# Side-chain swaps in a minibinder against YbeY

The target is the bacterial endoribonuclease YbeY.

Target sequence: MINLTSKLKNLNFDTESYKVQAQKALQALGYGDFDLGILLTTNATIKKYNATYRDKDKATDVLSFPFHHIPAGTKIKPTCDDDKNLGDMIISIEYVQAAAKKLNTTFEKRMNRLLIHGICHLLGYDHIEDDEFKIMIKKEKSLAKSIDLDCSWE

Starting binder: MRELKLVFLDGKGREHFMIIEAESWEDLKEKVKELLEEYGATKESLRGPFTSDEKTLQVLLRQI

Modelled complex:
């Protein structure tokens, strides 16, 4: 189940469509029966979480907190139905709005990219090394294509 | 390995942030039981900081 919460009162964004796209992504990955939490928030709040759980006192566009820590390209093996949780993604709307302007793309395309990007992080993909980055971007593009999701690929 | 993030109050009302790592659902349940005893915490004071942590925690707490 996609559990989306917004901490923003006046967000002009179709959150129901975003939940539908998230569910499609999980189904395409074989995790359609897994929970995923999505929090839409501010730079101040994401900075606090980044400091608290990652020791990094700065804002970012997305934080991903996996429930299962697995190597990229492997499958989660839950031990029961209650164990079917991918974890949480935290997205700063303010950061994404600013980034979309800088990248000369739409807010919606940037949000779509971050959905895919965040889910891949929850599945153990990363982009610290050059070969990791190539593997992750390939996975992201494959997933986005499989659900016909229009993303910013800057 | 599972990772459950918790916020809770100990027996003296002090707030704690903790990460529990476990190899199975049953191991996670056992570690939460141990945490409650060690800190003198109540089930009512345990929270997940994020939506999926909170949902998972509430399911877990009904089983211990």
């Amino acid at each position: 189940m996609i559990n989306l919460t917004s901490k923003l009162k006046n967000l002009n964004f179709d959150t129901e469509s975003y939940k539908v796209q998230a569910q499609k992504a999980l189904q395409a990955l074989g995790y359609g029966d897994f929970d995923l939490g999505i929090l839409l928030t501010t730079n101040a709040t994401i900075k606090k979480y980044n400091a608290t759980y990652r020791d990094k006192d700065k804002a970012t566009d997305v934080l991903s907190f996996p429930f299962h820590h697995i190597p990229a390209g492997t499958k989660i093996k839950p031990t029961c139905d209650d164990d079917k949780n991918l974890g949480d993604m935290i997205i700063s709307i303010e950061y994404v709005q600013a980034a979309a302007k800088k990248l000369n793309t739409t807010f919606e395309k940037r949000m779509n990219r971050l959905l895919i990007h965040g889910i891949c992080h929850l599945l153990g993909y990363d982009h610290i090394e050059d070969d990791e980055f190539k593997i992750m971007i390939k996975k992201e593009k494959s997933l986005a294509k499989s659900i016909d999701l229009d993303c910013s690929w800057e | 390995m599972r990772e459950l993030k918790l916020v809770f109050l100990d027996g003296k009302g002090r707030e704690h942030f903790m990460i529990i790592e476990a190899e199975s659902w049953e191991d996670l349940k056992e570690k939460v039981k141990e945490l409650l005893e060690e800190y003198g915490a109540t089930k009512e004071s345990l929270r997940g900081p994020f939506t999926s942590d909170e949902k998972t925690l509430q399911v877990l707490l009904r089983q211990i």

Every structure and binding outcome here is inferred by computation rather than measured.

## The strand along the target's Phe67 and His69

Problem: The starting binder is the first parent. Its Glu3 pairs backbones with target Phe67 and hydrogen-bonds to target His69, while its Ile19 grazes target Tyr53. What does E3M+I19L do?

Solution: The mutant ranks about level with the parent, which stays. Met3 keeps the backbone pairing and rests on His69 without the hydrogen bond, suggesting that bond is dispensable. Leu19 makes no lasting contact.

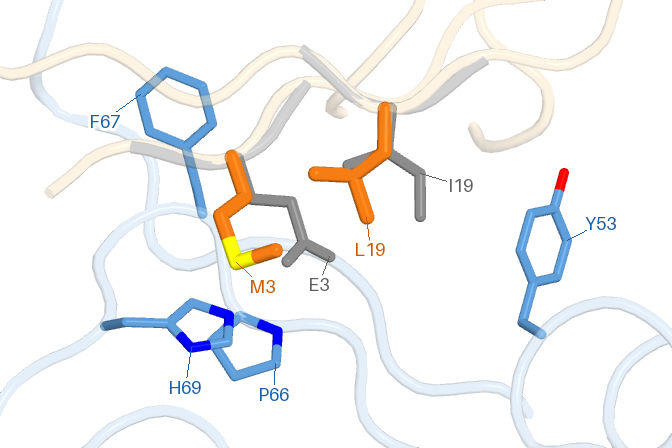
E3M+I19L near target Tyr53, Phe67 and His69, with old side chains gray, new ones orange and target residues blue. The close-ups each come from a single predicted structure, whose polar contacts are dashed; a bond that most other predictions lack is treated as absent in the text.

Problem: Binder Ile19 only brushes target Tyr53. How does the larger ring of I19Y fare?

Solution: Predicted affinity is essentially unchanged. Tyr19 lies against Tyr53 and hydrogen-bonds to its backbone, and binder Lys5 bonds to the backbone of target Pro66. Extra contacts need not improve a design.

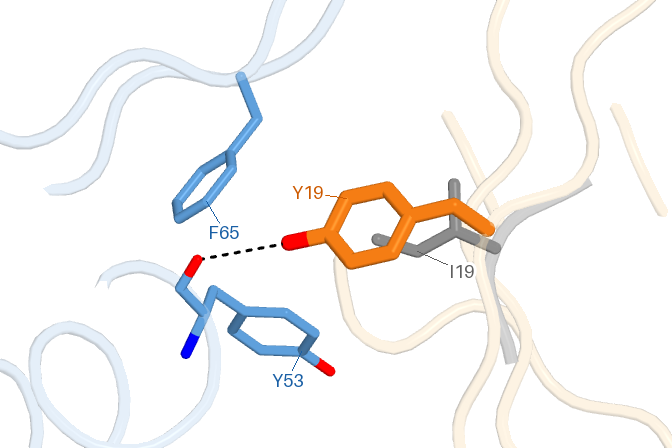
I19Y beside target Tyr53 and Phe65.

## The aromatic patch and its neighbors

Problem: Binder Arg2 touches target Phe67 and His68 and forms a salt bridge with Asp83. Binder Phe50 nestles among target Tyr49, Tyr53, Phe65, Asp88 and Ile90. What follows from R2Q+F50N?

Solution: The mutant falls far behind in the prediction and cannot be placed reliably. Small, polar asparagine probably fills this largely hydrophobic pocket poorly, though the pair does not separate the two swaps.

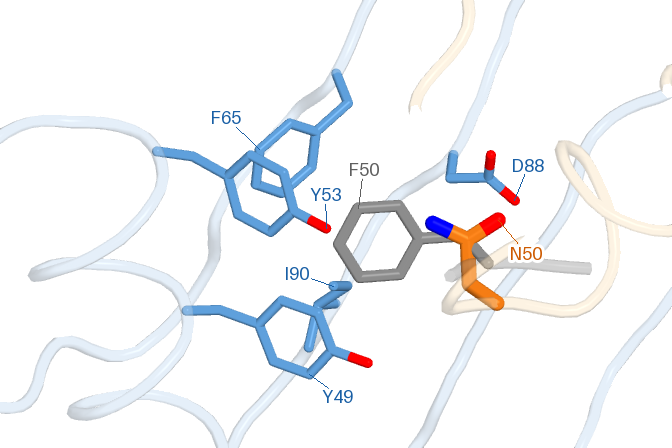
F50N among target Tyr49, Tyr53, Phe65, Asp88 and Ile90.

Problem: Val59, on the binder's second helix, leans on target Asp82. What about V59Y?

Solution: It ranks lower. Its binding arrangement is uncertain, but the ring may be too bulky for the space valine occupies.

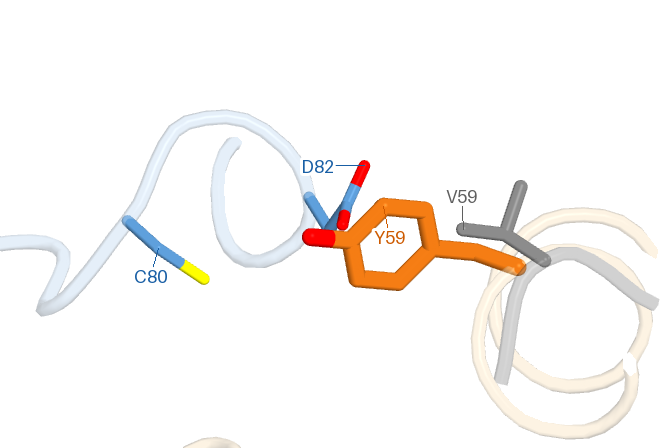
V59Y, laid onto the parent's pose, near target Cys80 and Asp82.

Problem: Leu28, on the binder's first helix, meets target Phe67. Does the isomeric swap L28I matter?

Solution: Predicted affinity decreases sharply, and no dependable complex emerges. Isoleucine branches closer to the backbone, which may strain the helix or spoil the fit against Phe67.

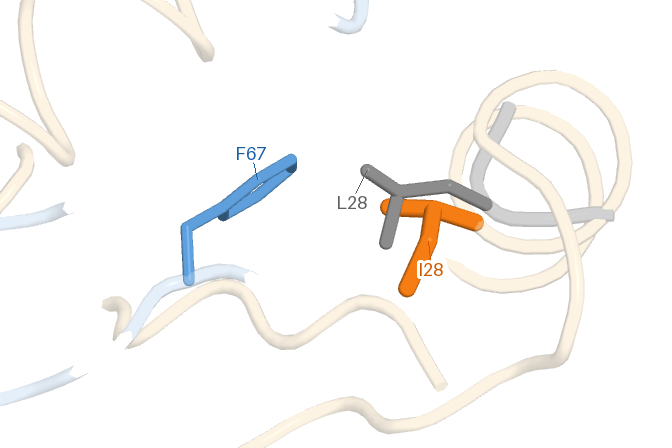
L28I, laid onto the parent's pose, beside target Phe67.

Problem: Binder Glu3 contacts target Phe67 and His69. What if E3D shortens it while keeping the charge?

Solution: The ranking holds about steady. Asp3 makes the same contacts, so glutamate's reach seems unnecessary. Binder Lys5 gains a hydrogen bond to the backbone of target Pro66, while binder Ser52 leaves target Gly87.

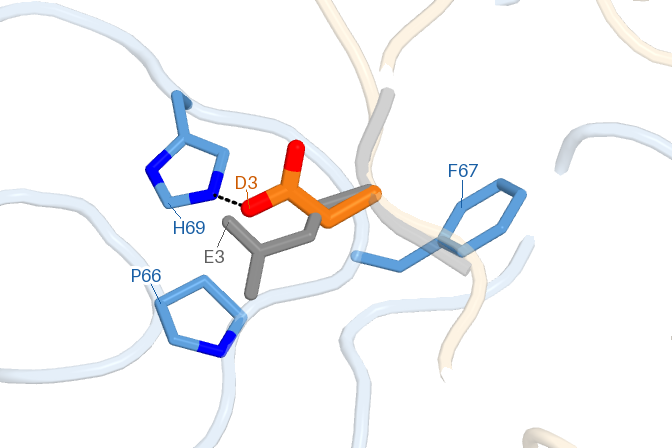
E3D beside target Pro66, Phe67 and His69.

Problem: L28K puts a charge where binder Leu28 touches target Phe67. How does it compare?

Solution: This mutant underperforms in silico, with its placement unresolved. Since isoleucine also falls behind, the site seems to favor both leucine's shape and its hydrophobicity.

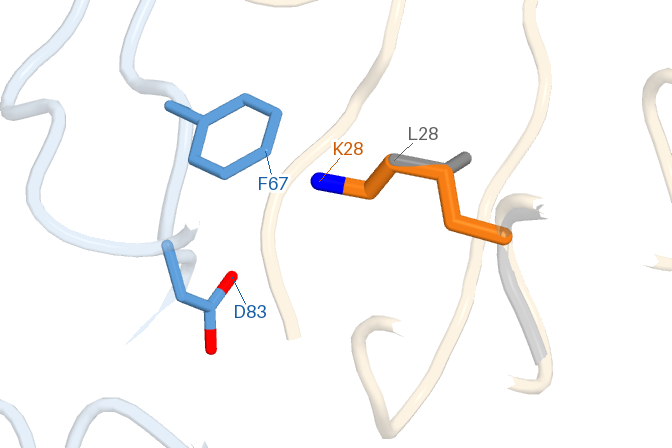
L28K, laid onto the parent's pose, near target Phe67 and Asp83.

Problem: Trp25, on the binder's first helix, covers target Cys80, Asp82 and Asp83 and makes a backbone hydrogen bond to Thr79. What does W25Q do?

Solution: It is expected to reduce affinity greatly. The modelled complex is too uncertain to read, but glutamine presumably cannot replace the broad indole surface. The starting binder remains the parent.

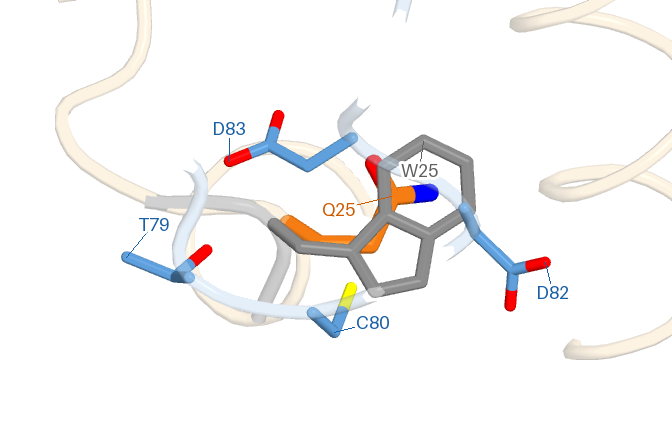
W25Q, laid onto the parent's pose, near target Thr79, Cys80, Asp82 and Asp83.

## The binder's amino-terminal segment

Problem: Lys5, in the binder's first strand, lies across target Tyr53 and Phe65. What would you expect from K5P?

Solution: The mutant comes out far ahead in the prediction and becomes the parent. Pro5 keeps the Tyr53 contact, binder Leu6 gains a backbone hydrogen bond to Tyr53, and binder Phe17 reaches target Thr52. Position 5 leaves Phe65, and binder Ser52 leaves target Gly87. Proline often disrupts strands, but here its ring may hold the backbone in a shape suited to Tyr53.

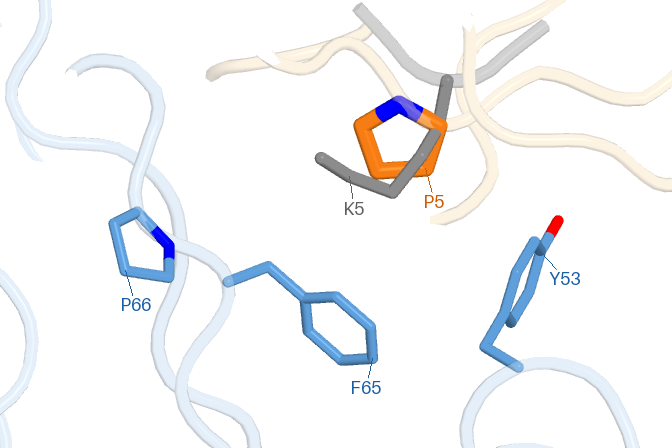
K5P beside target Tyr53, Phe65 and Pro66.

Problem: Binder Met1 pairs backbones with target His69. Where does M1H rank?

Solution: It ranks lower than the parent. His1 keeps the pairing and adds packing against His69, so the contacts do not explain the drop.

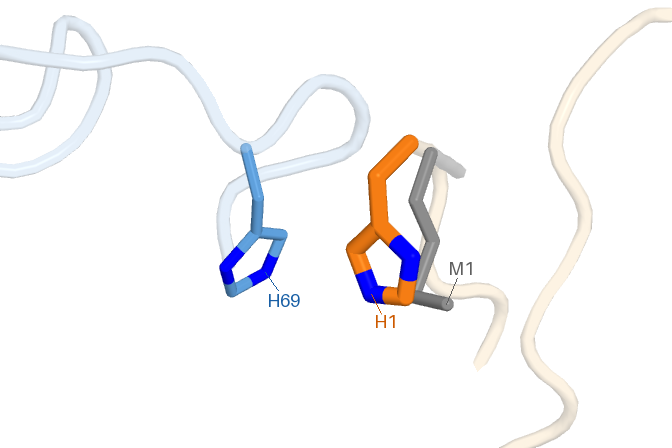
M1H beside target His69.

Problem: Binder Leu6 engages target Tyr53 only through its backbone. What happens with L6N?

Solution: Predicted affinity decreases steeply, leaving no trustworthy model of the complex. The hydrophobic side chain may support the binder's own fold in a way asparagine cannot.

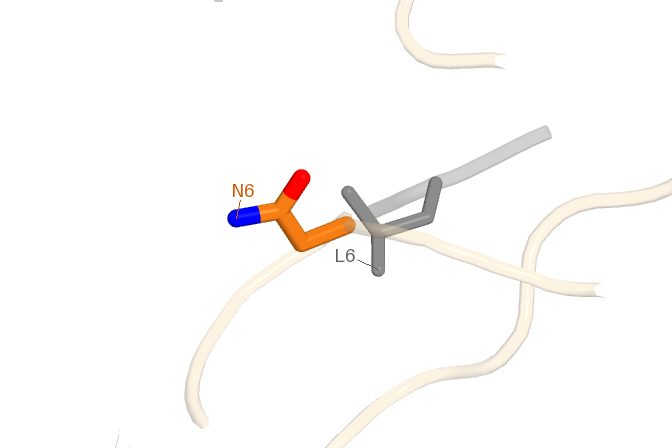
L6N, laid onto the parent's pose, with no target residue close enough to draw.

## Around binder Phe50 and target Tyr53

Problem: Binder Leu6 bonds through its backbone to target Tyr53. Thr51, opening the binder's second helix, hydrogen-bonds to target Asn3 and Asp88. How does L6V+T51P fare?

Solution: It outperforms the parent in silico, and both swaps carry forward. Val6 keeps the backbone bond, while Pro51 gives up threonine's hydrogen bonds and sits against target Asn3 and Leu39. Valine suits strands and proline suits helix starts, so either or both could be responsible.

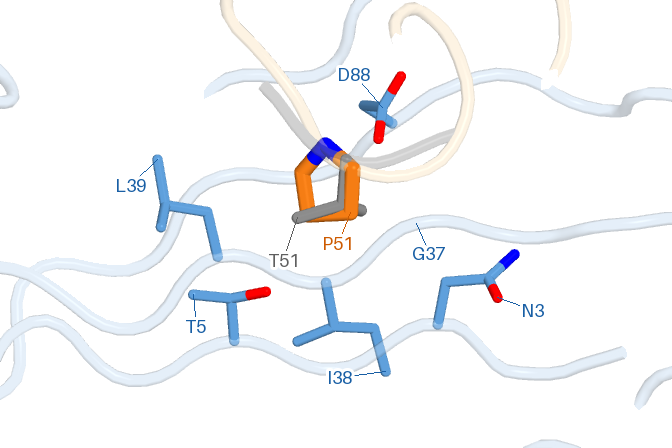
T51P near target Asn3, Leu39 and Asp88.

Problem: The target pocket around binder Phe50 includes acidic Asp88 alongside Tyr49, Tyr53, Phe65 and Ile90. What comes of F50R?

Solution: The mutant ranks far lower and finds no convincing way to dock. As with asparagine, the likely lesson is that the pocket prefers a hydrophobic ring, even with an acid nearby.

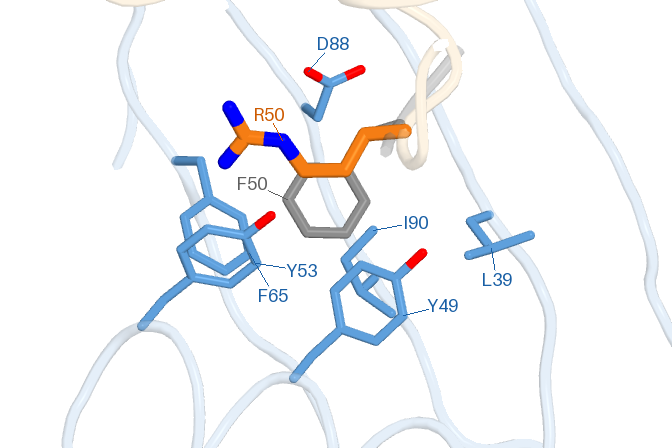
F50R among target Tyr49, Tyr53, Phe65, Asp88 and Ile90.

Problem: Met18, in the binder's second strand, skims target Tyr53, and binder Val59 touches target Asp82. What about M18I+V59K?

Solution: The pair underperforms badly in silico. Lys59 forms a salt bridge with target Asp35, but Ile18 has no stable contact, binder Pro5 and Val6 lose Tyr53, and binder Phe17 loses target Thr52. These losses probably outweigh the bridge, though neither swap can be singled out.

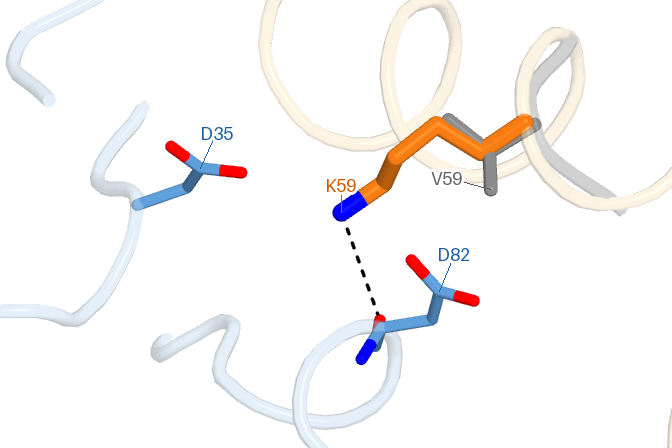
V59K near target Asp35 and Asp82.

Problem: Binder Pro5 rests on target Tyr53. How does another nonpolar residue do in P5L?

Solution: It comes out far behind in the prediction. The binder shifts, Leu5 scarcely reaches target Phe65, and binder Val6 and Pro49 lose Tyr53. With lysine and leucine both trailing proline, backbone shape seems to matter more than hydrophobicity.

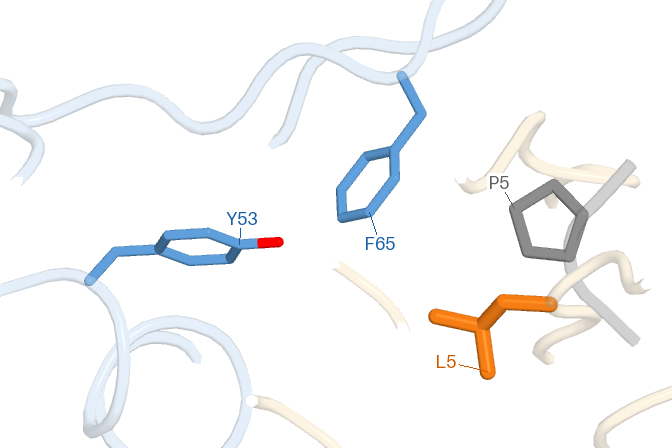
P5L beside target Tyr53 and Phe65.

## The polar edges

Problem: Binder Arg2 lies on target Phe67 and His68 and pairs its charge with Asp83. What does R2L do?

Solution: Predicted affinity barely moves, and the parent stays. Leu2 keeps the packing without the salt bridge, and binder Trp25 now touches Phe67. The charge looks dispensable, which hints that F50N drove the decline of R2Q+F50N.

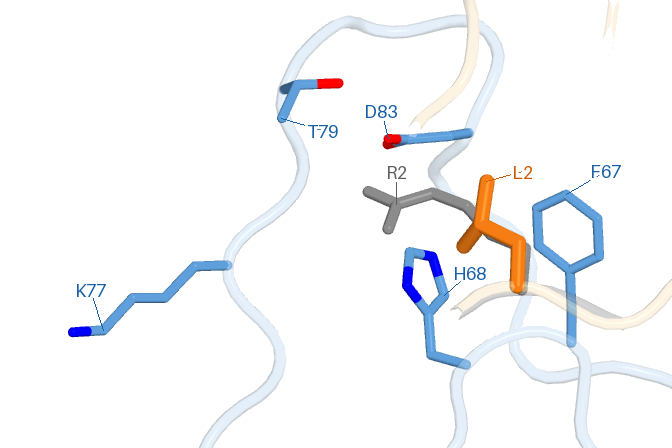
R2L near target Phe67, His68 and Asp83.

Problem: Binder Glu3 still pairs with target Phe67 and bonds to target His69. Where does the small, neutral side chain of E3S land?

Solution: Predicted affinity increases, and this mutant becomes the parent. Ser3 makes the same contacts as glutamate, so they do not explain the gain. Methionine and aspartate brought no evident benefit in an earlier parent; perhaps being both small and uncharged helps.

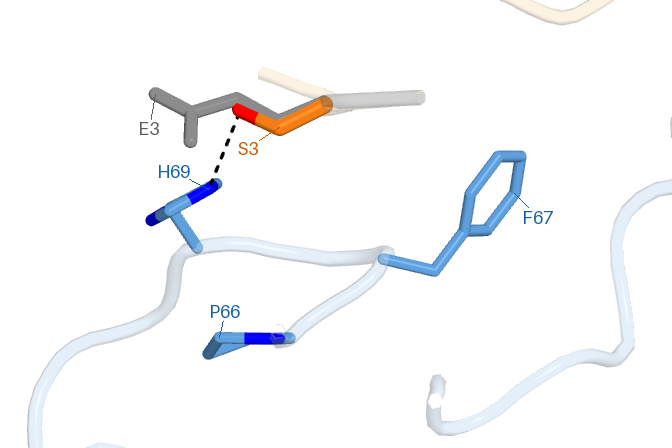
E3S beside target Pro66, Phe67 and His69.

Problem: On the binder's second helix, Ser52 hydrogen-bonds to target Asn85 and Asp88, and Lys55 forms a salt bridge with target Asp35. What results from S52N+K55G?

Solution: The mutant ranks lower. Asn52 keeps serine's bonds and adds contacts with target Asn3, Asp35, Leu36 and Gly37, but Gly55 loses its hold. Binder Leu4, Val6 and Trp25 also lose target Phe67, Tyr53 and Asp83, respectively. The missing bridge or a helix loosened by glycine could be the cause, though Asn52 may contribute.

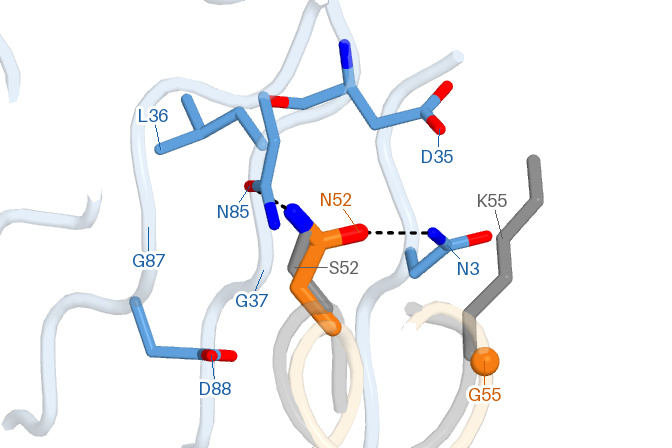
S52N+K55G near target Asn3, Asp35, Asn85 and Asp88.

## The whole interface

The best design carries E3S+K5P+L6V+T51P. It ranks far higher than the start, and its interface is predicted with confidence.

Its sequence: MRSLPVVFLDGKGREHFMIIEAESWEDLKEKVKELLEEYGATKESLRGPFPSDEKTLQVLLRQI

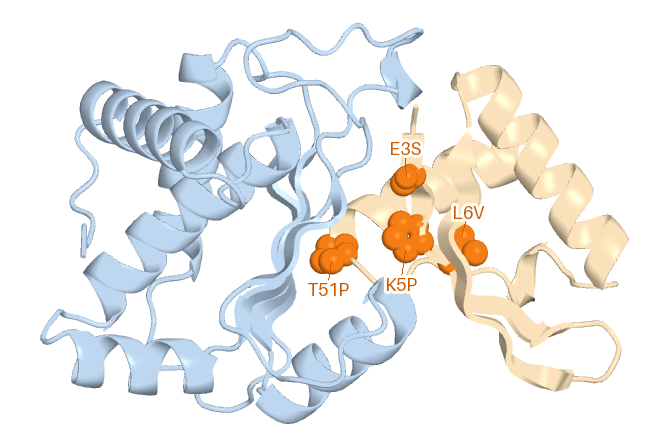
The final complex, with the target pale blue, the binder pale orange and side chains that differ from the start as orange spheres.

The predictions favor a hydrophobic center: binder Phe50 in the target's aromatic pocket, Leu28 against target Phe67, and Trp25 across target Cys80, Asp82 and Asp83. In the binder's first strand they favor backbone pairing with the target, serine at 3, proline at 5 against target Tyr53, and a hydrophobic residue at 6. In the second helix they favor Pro51, tested only alongside Val6, the Ser52 and Lys55 pair, and compact Val59.

Binder positions 2 and 19 tolerate some variation. The predictions argue against polar replacements at 6, 25, 28 or 50, isoleucine at 28, lysine or leucine at 5, histidine at 1 and a bulky ring at 59.